The target was a DUF3168 domain-containing protein from Roseibium, possibly a single domain of it: MSGPSAELALRKALLARLNGSGVLSAQMGPEGICDVPARGQAFPFLSLEALGSKPLLSDPSEGLVHDLRLQVLSRAPSRDEVLTLMEEASGQILDGALTLDGHHLVGLQLSGRSTALMRDGRTFRGVIELRAVTEPLV

The starting binder was a 113-residue nanobody, numbered here sequentially along the chain: QVQLQESGGGLVQAGGSLRLSCAASGNTSSLFLMGWYRQAPGKEREFVAAIATSGYTIYADSVKGRFTISRDNAKNTVYLQMNSLKPEDTAVYYCASLARRYWGQGTQVTVSS

Co-folded model of the target and the binder:
């Protein structure tokens, strides 16, 4: 019954779900939704910035709580683009259950969103924070 | 809950124009991003255009320069102006809200050569 880790399954399912968005694909292109942005990655893009996991109870074999952070980076002249893309990404992720290979997704919630103009004065960064709870299937 | 009603489809010759409308009713205060999708026979539904309440627009590459999406926030209505139509634009056009939880019934657009 050995399958992918919960973290791997969750990352894979999230990236696949986001790649299914016609809105995101049209604005970001085929390589704009990524785990790690390529050198010279075109704006706008979305990446998985962080994923951390803790046991739900004292024994991780009974389940895990995951905190994930996605980021959207935009060079548009206002934050309208980053806000629009964050709304679409959030909606796409939360539109129905995700299927995880080898795990049951007990819950997935938006835990936070924020935007900021970065220190370079020209890049807007949008952050989407998610909380997921998983259990082993078997 | 939200209901979406498309109108304005029909038969048009290649090179012609049509304007589609999508009227939203119900709890429309949550409709930040609205858009149009289309599905041709035997093909998967594909993205066409989207517009946020701010007026920010996104277009599929296949329609850029020919289609214009707009919205009237006071009327909760989104429009798709389709110019320079081609036979490959033939499809059922669906209005959609963010997260695709709300879909219209679709309106047929047929472009004859």

The site was mostly helical, joining a largely nonpolar target patch (G22, V23, A26, Q27) to an acid-rich stretch from D80 to the loop residue D95. The binder's framework residue F47 lay against the patch, while Y56 in CDR2 hydrogen-bonded to target Q27 and E81. All structures and outcomes here were computed, and none was tested experimentally. Each trial made one substitution in the working design, the best binder up to that point.

The first trial, A50Y, replaced a CDR2 alanine that grazed target V23. Predicted binding was much weaker, and no reliable pose emerged. There was probably too little room for a tyrosine ring.

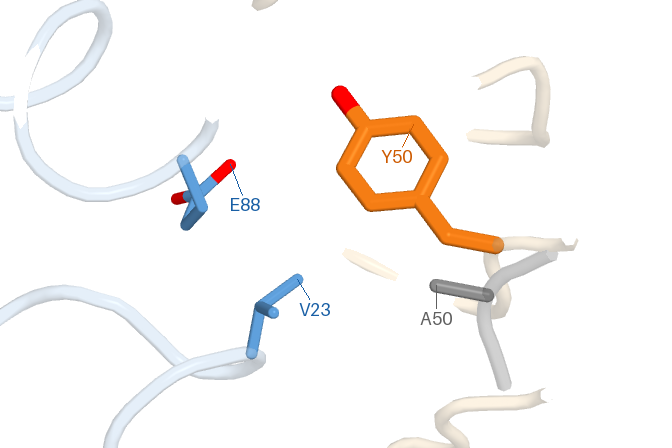
A50Y near target V23 and E88, with the old side chain gray, the new one orange and target residues blue. Throughout, dashed lines are the polar contacts of just the one model drawn; some don't hold up in repeat predictions, and the text doesn't count them.

L98H changed a CDR3 leucine that had no consistent contact with the target. The predicted effect was negative. Histidine only brushed target E87, so the contacts offered little explanation.

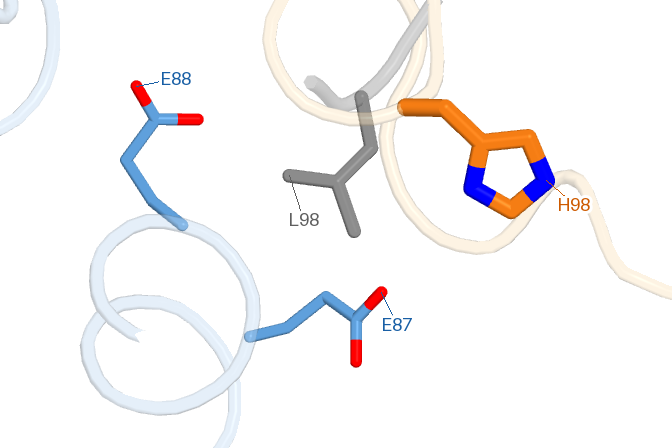
L98H with target E87 and E88.

In CDR1, F32 rested on target T84 and E87. The substitution F32L was predicted to destabilize the complex. Leucine kept just a light touch on E87, although binder L33 gained packing on target E88 and binder Y56 on target D80. The broad phenyl ring apparently covered this helix better than a branched side chain.

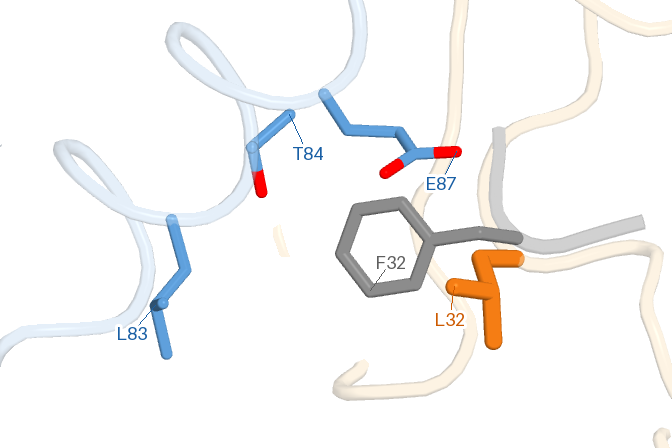
F32L with target L83, T84 and E87.

R100S replaced a CDR3 arginine that formed a salt bridge with target E88 and a hydrogen bond with Q92. Predicted binding was far weaker, with no dependable pose. Serine has neither the charge nor the reach of arginine, which likely left E88 without a partner.

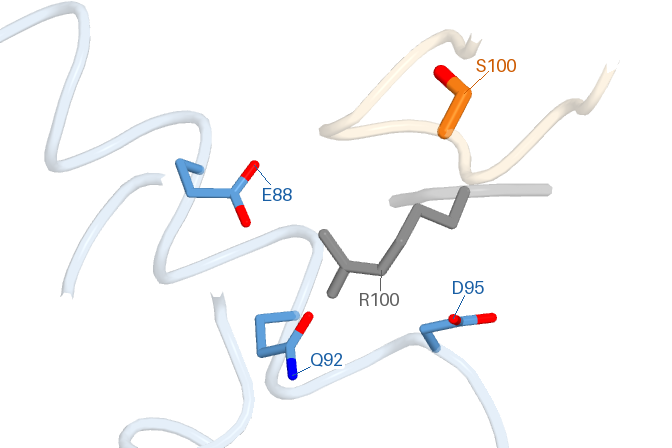
R100S laid onto the earlier pose, with target E88, Q92 and D95.

The CDR1 residue L33 packed against target T84. Exchanging it in L33N had a strongly negative predicted effect, and the binder could not be placed with confidence. Asparagine is similar in size, so the likely cost was a polar amide in a spot suited to hydrocarbon.

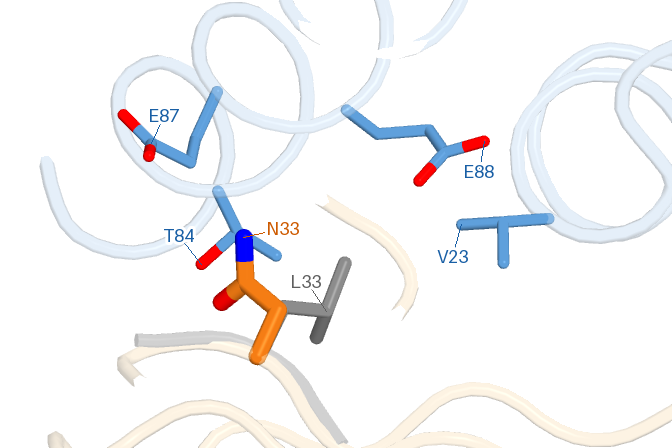
L33N laid onto the earlier pose, with target V23, T84, E87 and E88.

S29F put an aromatic ring on a CDR1 position with no persistent target contact. Predicted binding was stronger, and the variant became the working design. F29 itself only skimmed target E87, but the CDR3 contacts changed. Binder R101 gained a salt bridge to target E88, a hydrogen bond to Q92 and contact with D95. Meanwhile, binder A99 left target G91 and binder R100 lost its bond to target Q92. The benefit may therefore have been indirect, arising from a different seating of the loops.

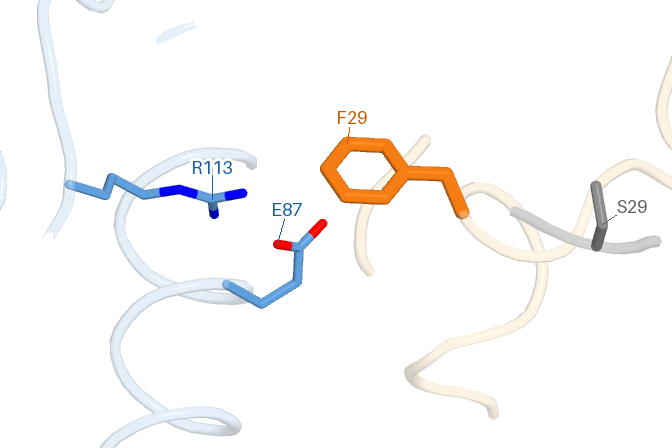
S29F with target E87 and R113, the old binder laid onto the new pose.

Y59W enlarged a CDR2 residue in marginal contact with target A26. The predicted effect was negative. Tryptophan made the same faint contact, leaving the cause unclear.

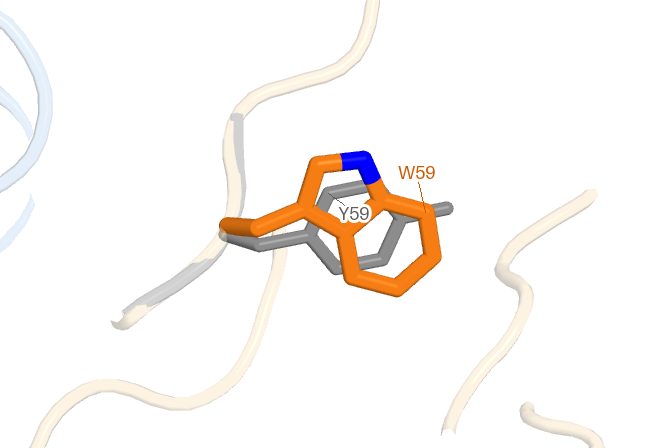
Y59W, with no target residue close enough to be drawn.

In the working design, A99 of CDR3 now lay against target E87. A99S was predicted to stabilize the complex and was carried forward alongside S29F. Serine kept the packing and added a hydrogen bond to E87. Elsewhere, binder Y56 gained contact with target D80, and binder R101 lost a salt bridge to target D95. A hydroxyl plausibly suited this position because it could bond to the carboxylate while adding little bulk.

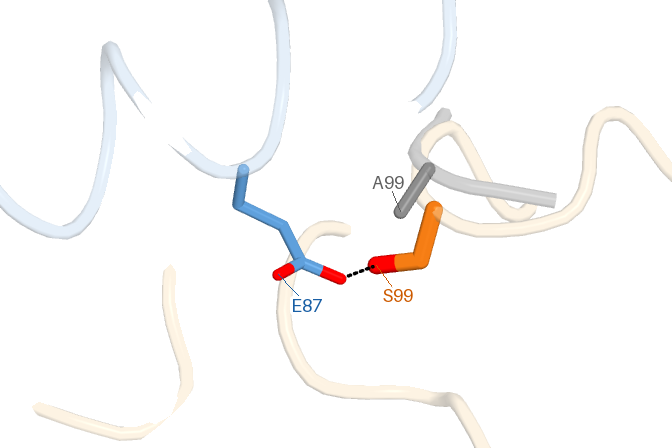
A99S with target E87.

S99M then replaced that serine, which both packed on and bonded to target E87. Predicted binding was much weaker, and the pose became uncertain. Methionine cannot donate the hydrogen bond, and its length may have crowded the helix.

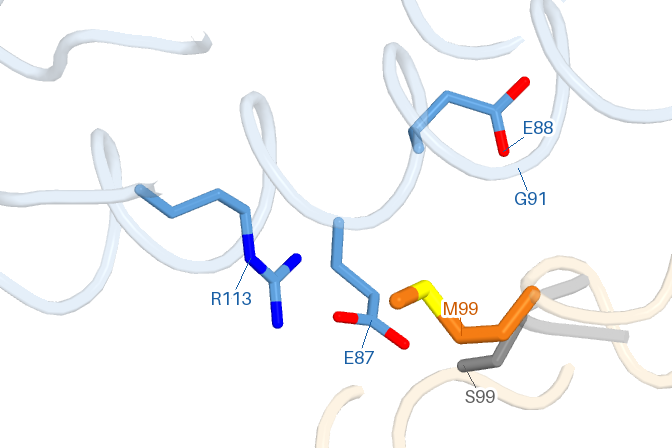
S99M laid onto the earlier pose, with target E87, E88, G91 and R113.

I58 in CDR2 leaned on target Q27. The substitution I58P was predicted to destabilize the complex severely, and it yielded no trustworthy pose. Proline may have both reduced the packing and distorted the strand next to binder Y56.

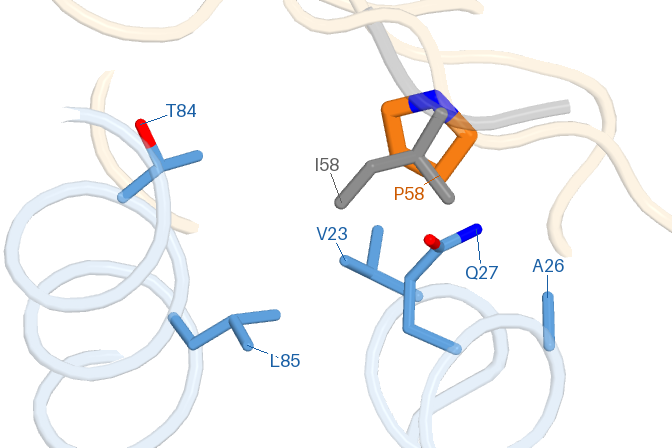
I58P with target V23, A26, Q27, T84 and L85.

S54K lengthened a CDR2 residue that just reached target D80. The predicted effect was strongly negative, with no well-defined binding pose. A nearby acid was evidently not enough to favor lysine, perhaps because the turn needed a small residue.

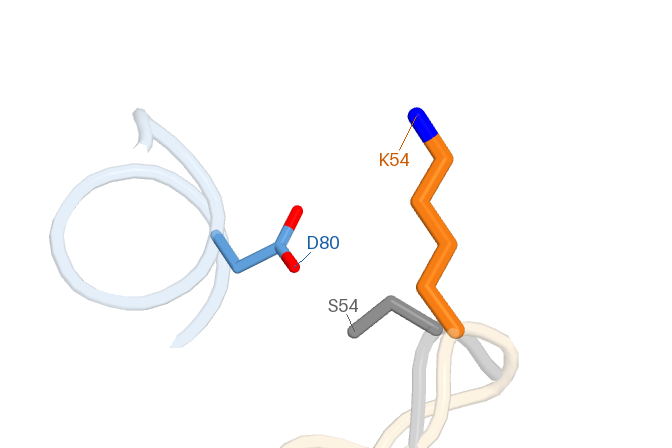
S54K laid onto the earlier pose, with target D80.

S99H revisited the serine that hydrogen-bonded to target E87. Predicted binding was weaker. Histidine settled against target G91 instead. Binder R101 lost its bonds to target E88 and Q92, and binder F32 lost contact with target L83, although binder R100 regained its bond to target Q92. Like methionine, the ring was probably too large to take serine's place, though it proved less disruptive.

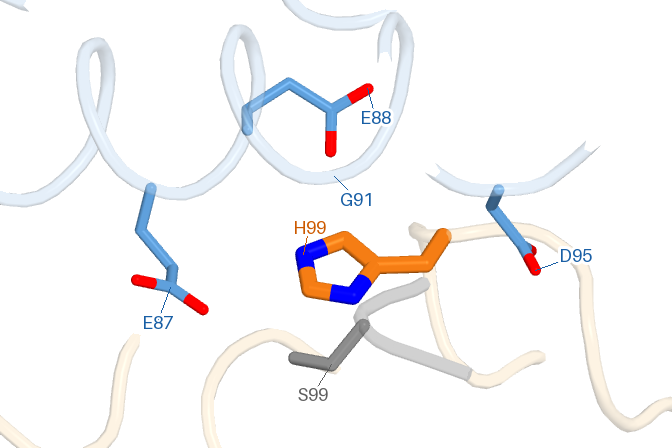
S99H with target E87, E88, G91 and D95, the old binder laid onto the new pose.

By this stage, binder L98 made glancing contacts with target V23, E88 and G91. With L98F, predicted binding was far weaker. Phenylalanine touched only E88 and G91, still lightly. That small difference hardly explained the result, but together with L98H it suggested that rings fitted poorly here, perhaps by disturbing CDR3.

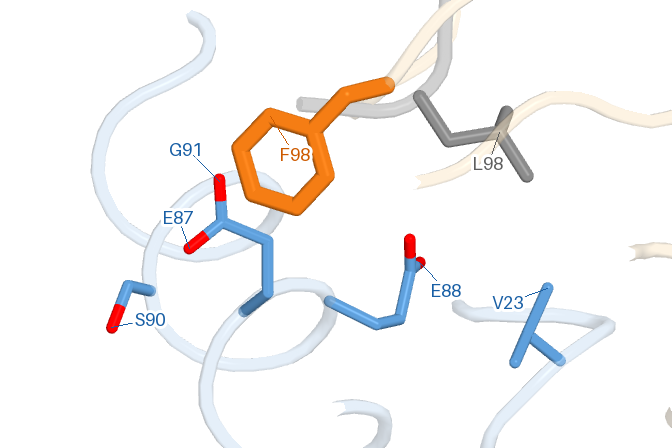
L98F with target V23, E87, E88, S90 and G91.

F32H altered the CDR1 ring that now covered target L83 and E87. It was predicted to destabilize the complex greatly. Histidine retained only slight contact with E87, and binder A52 lost its packing on target T84. Taken with F32L, this implied a need for both the size and the hydrophobicity of phenylalanine.

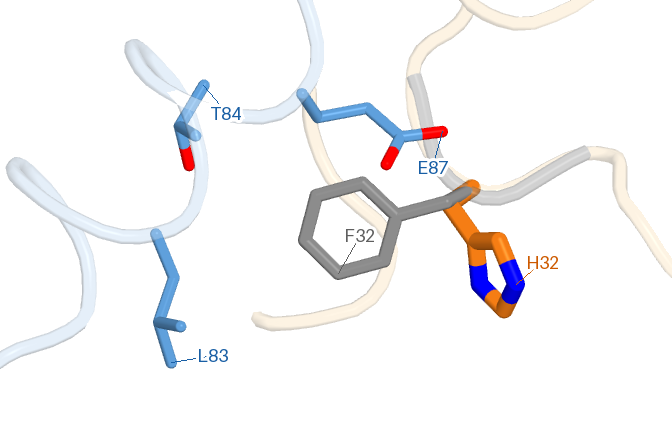
F32H with target L83, T84 and E87.

A52T added a branch to the CDR2 alanine that sat on target T84. The predicted effect was large and negative, and no convincing pose was found. The space against T84 probably accommodated little more than a methyl group.

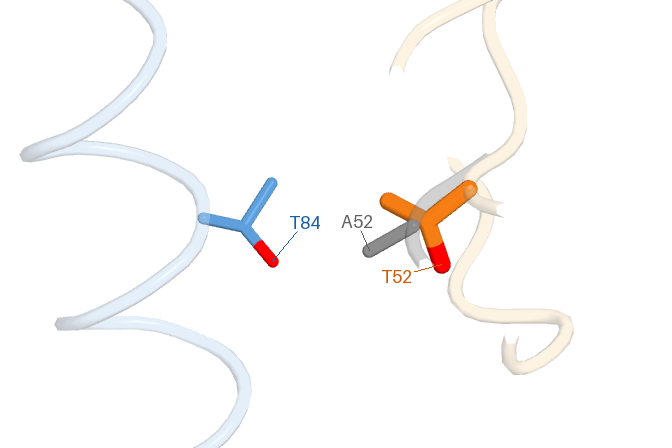
A52T with target T84.

I58F placed an aromatic residue where isoleucine packed on target Q27. Predicted binding was much weaker, again without a reliable pose. Since proline had also fared badly, the position seemed to need isoleucine's particular shape, and hydrophobicity alone did not suffice.

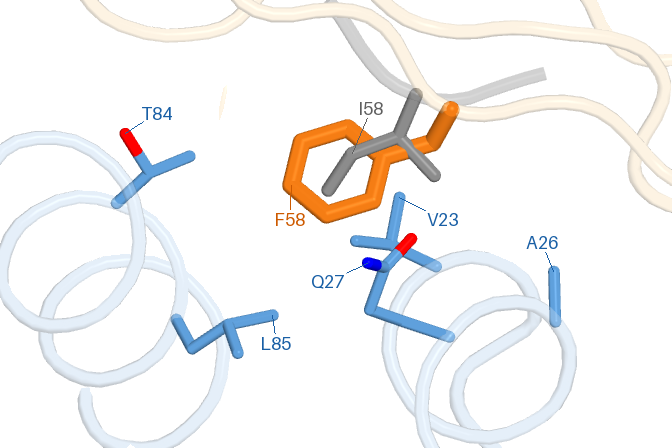
I58F with target V23, A26, Q27, T84 and L85.

R101S shortened the CDR3 arginine that paired with target E88, hydrogen-bonded to Q92 and lay along G91, Q92 and D95. The predicted effect was strongly negative. Serine barely reached D95, and three other binder contacts disappeared: F32 with target L83, A52 with target T84, and the hydrogen bond from S99 to target E87. The arginine therefore seemed to help hold the wider interface in position.

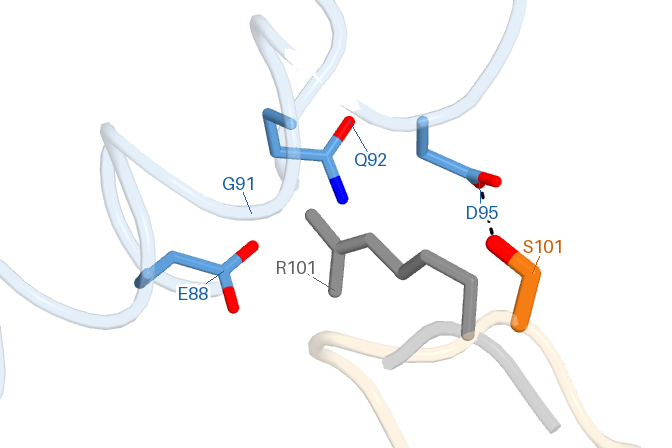
R101S with target E88, G91, Q92 and D95.

The best design carried S29F and A99S. Its predicted binding was much stronger than that of the starting nanobody, and its interface was modelled with confidence: QVQLQESGGGLVQAGGSLRLSCAASGNTFSLFLMGWYRQAPGKEREFVAAIATSGYTIYADSVKGRFTISRDNAKNTVYLQMNSLKPEDTAVYYCASLSRRYWGQGTQVTVSS

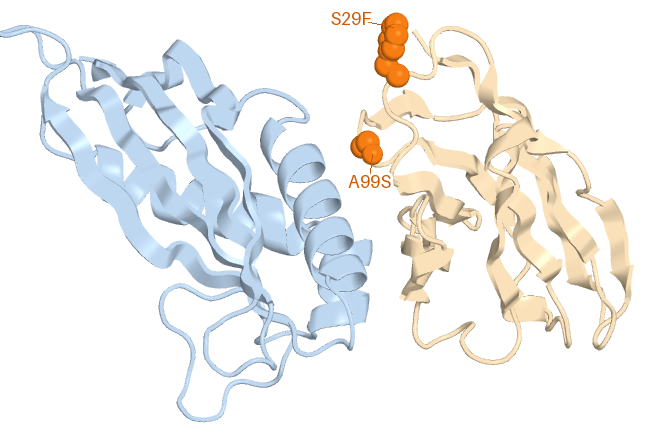
The final complex, with the target pale blue, the binder pale orange and the side chains that differ from the start as orange spheres.

Overall, the predictions favored a binder that met the target's acidic helix with both polar bonds and close nonpolar packing. The polar bonds came from CDR3, where a long, positive R101 engaged target E88 and Q92 and a small hydroxyl at S99 engaged target E87. The neighboring R100 mattered in the starting design but was not retested after the contacts shifted. Packing called for a phenyl ring at binder position 32 over target L83 and E87, a nonpolar leucine at 33 against T84 and E88, a small alanine at 52 against T84, and isoleucine at 58 against Q27. Phenylalanine was also favored at binder position 29, despite little direct contact. Binder F47 and Y56 kept their contacts from start to finish, but neither was varied.

The predictions disfavored bulky replacements at binder positions 50, 52, 54, 59 and 99, rings at 98, proline or phenylalanine at 58, and polar residues at 32 and 33. They also argued against shortening either CDR3 arginine to serine.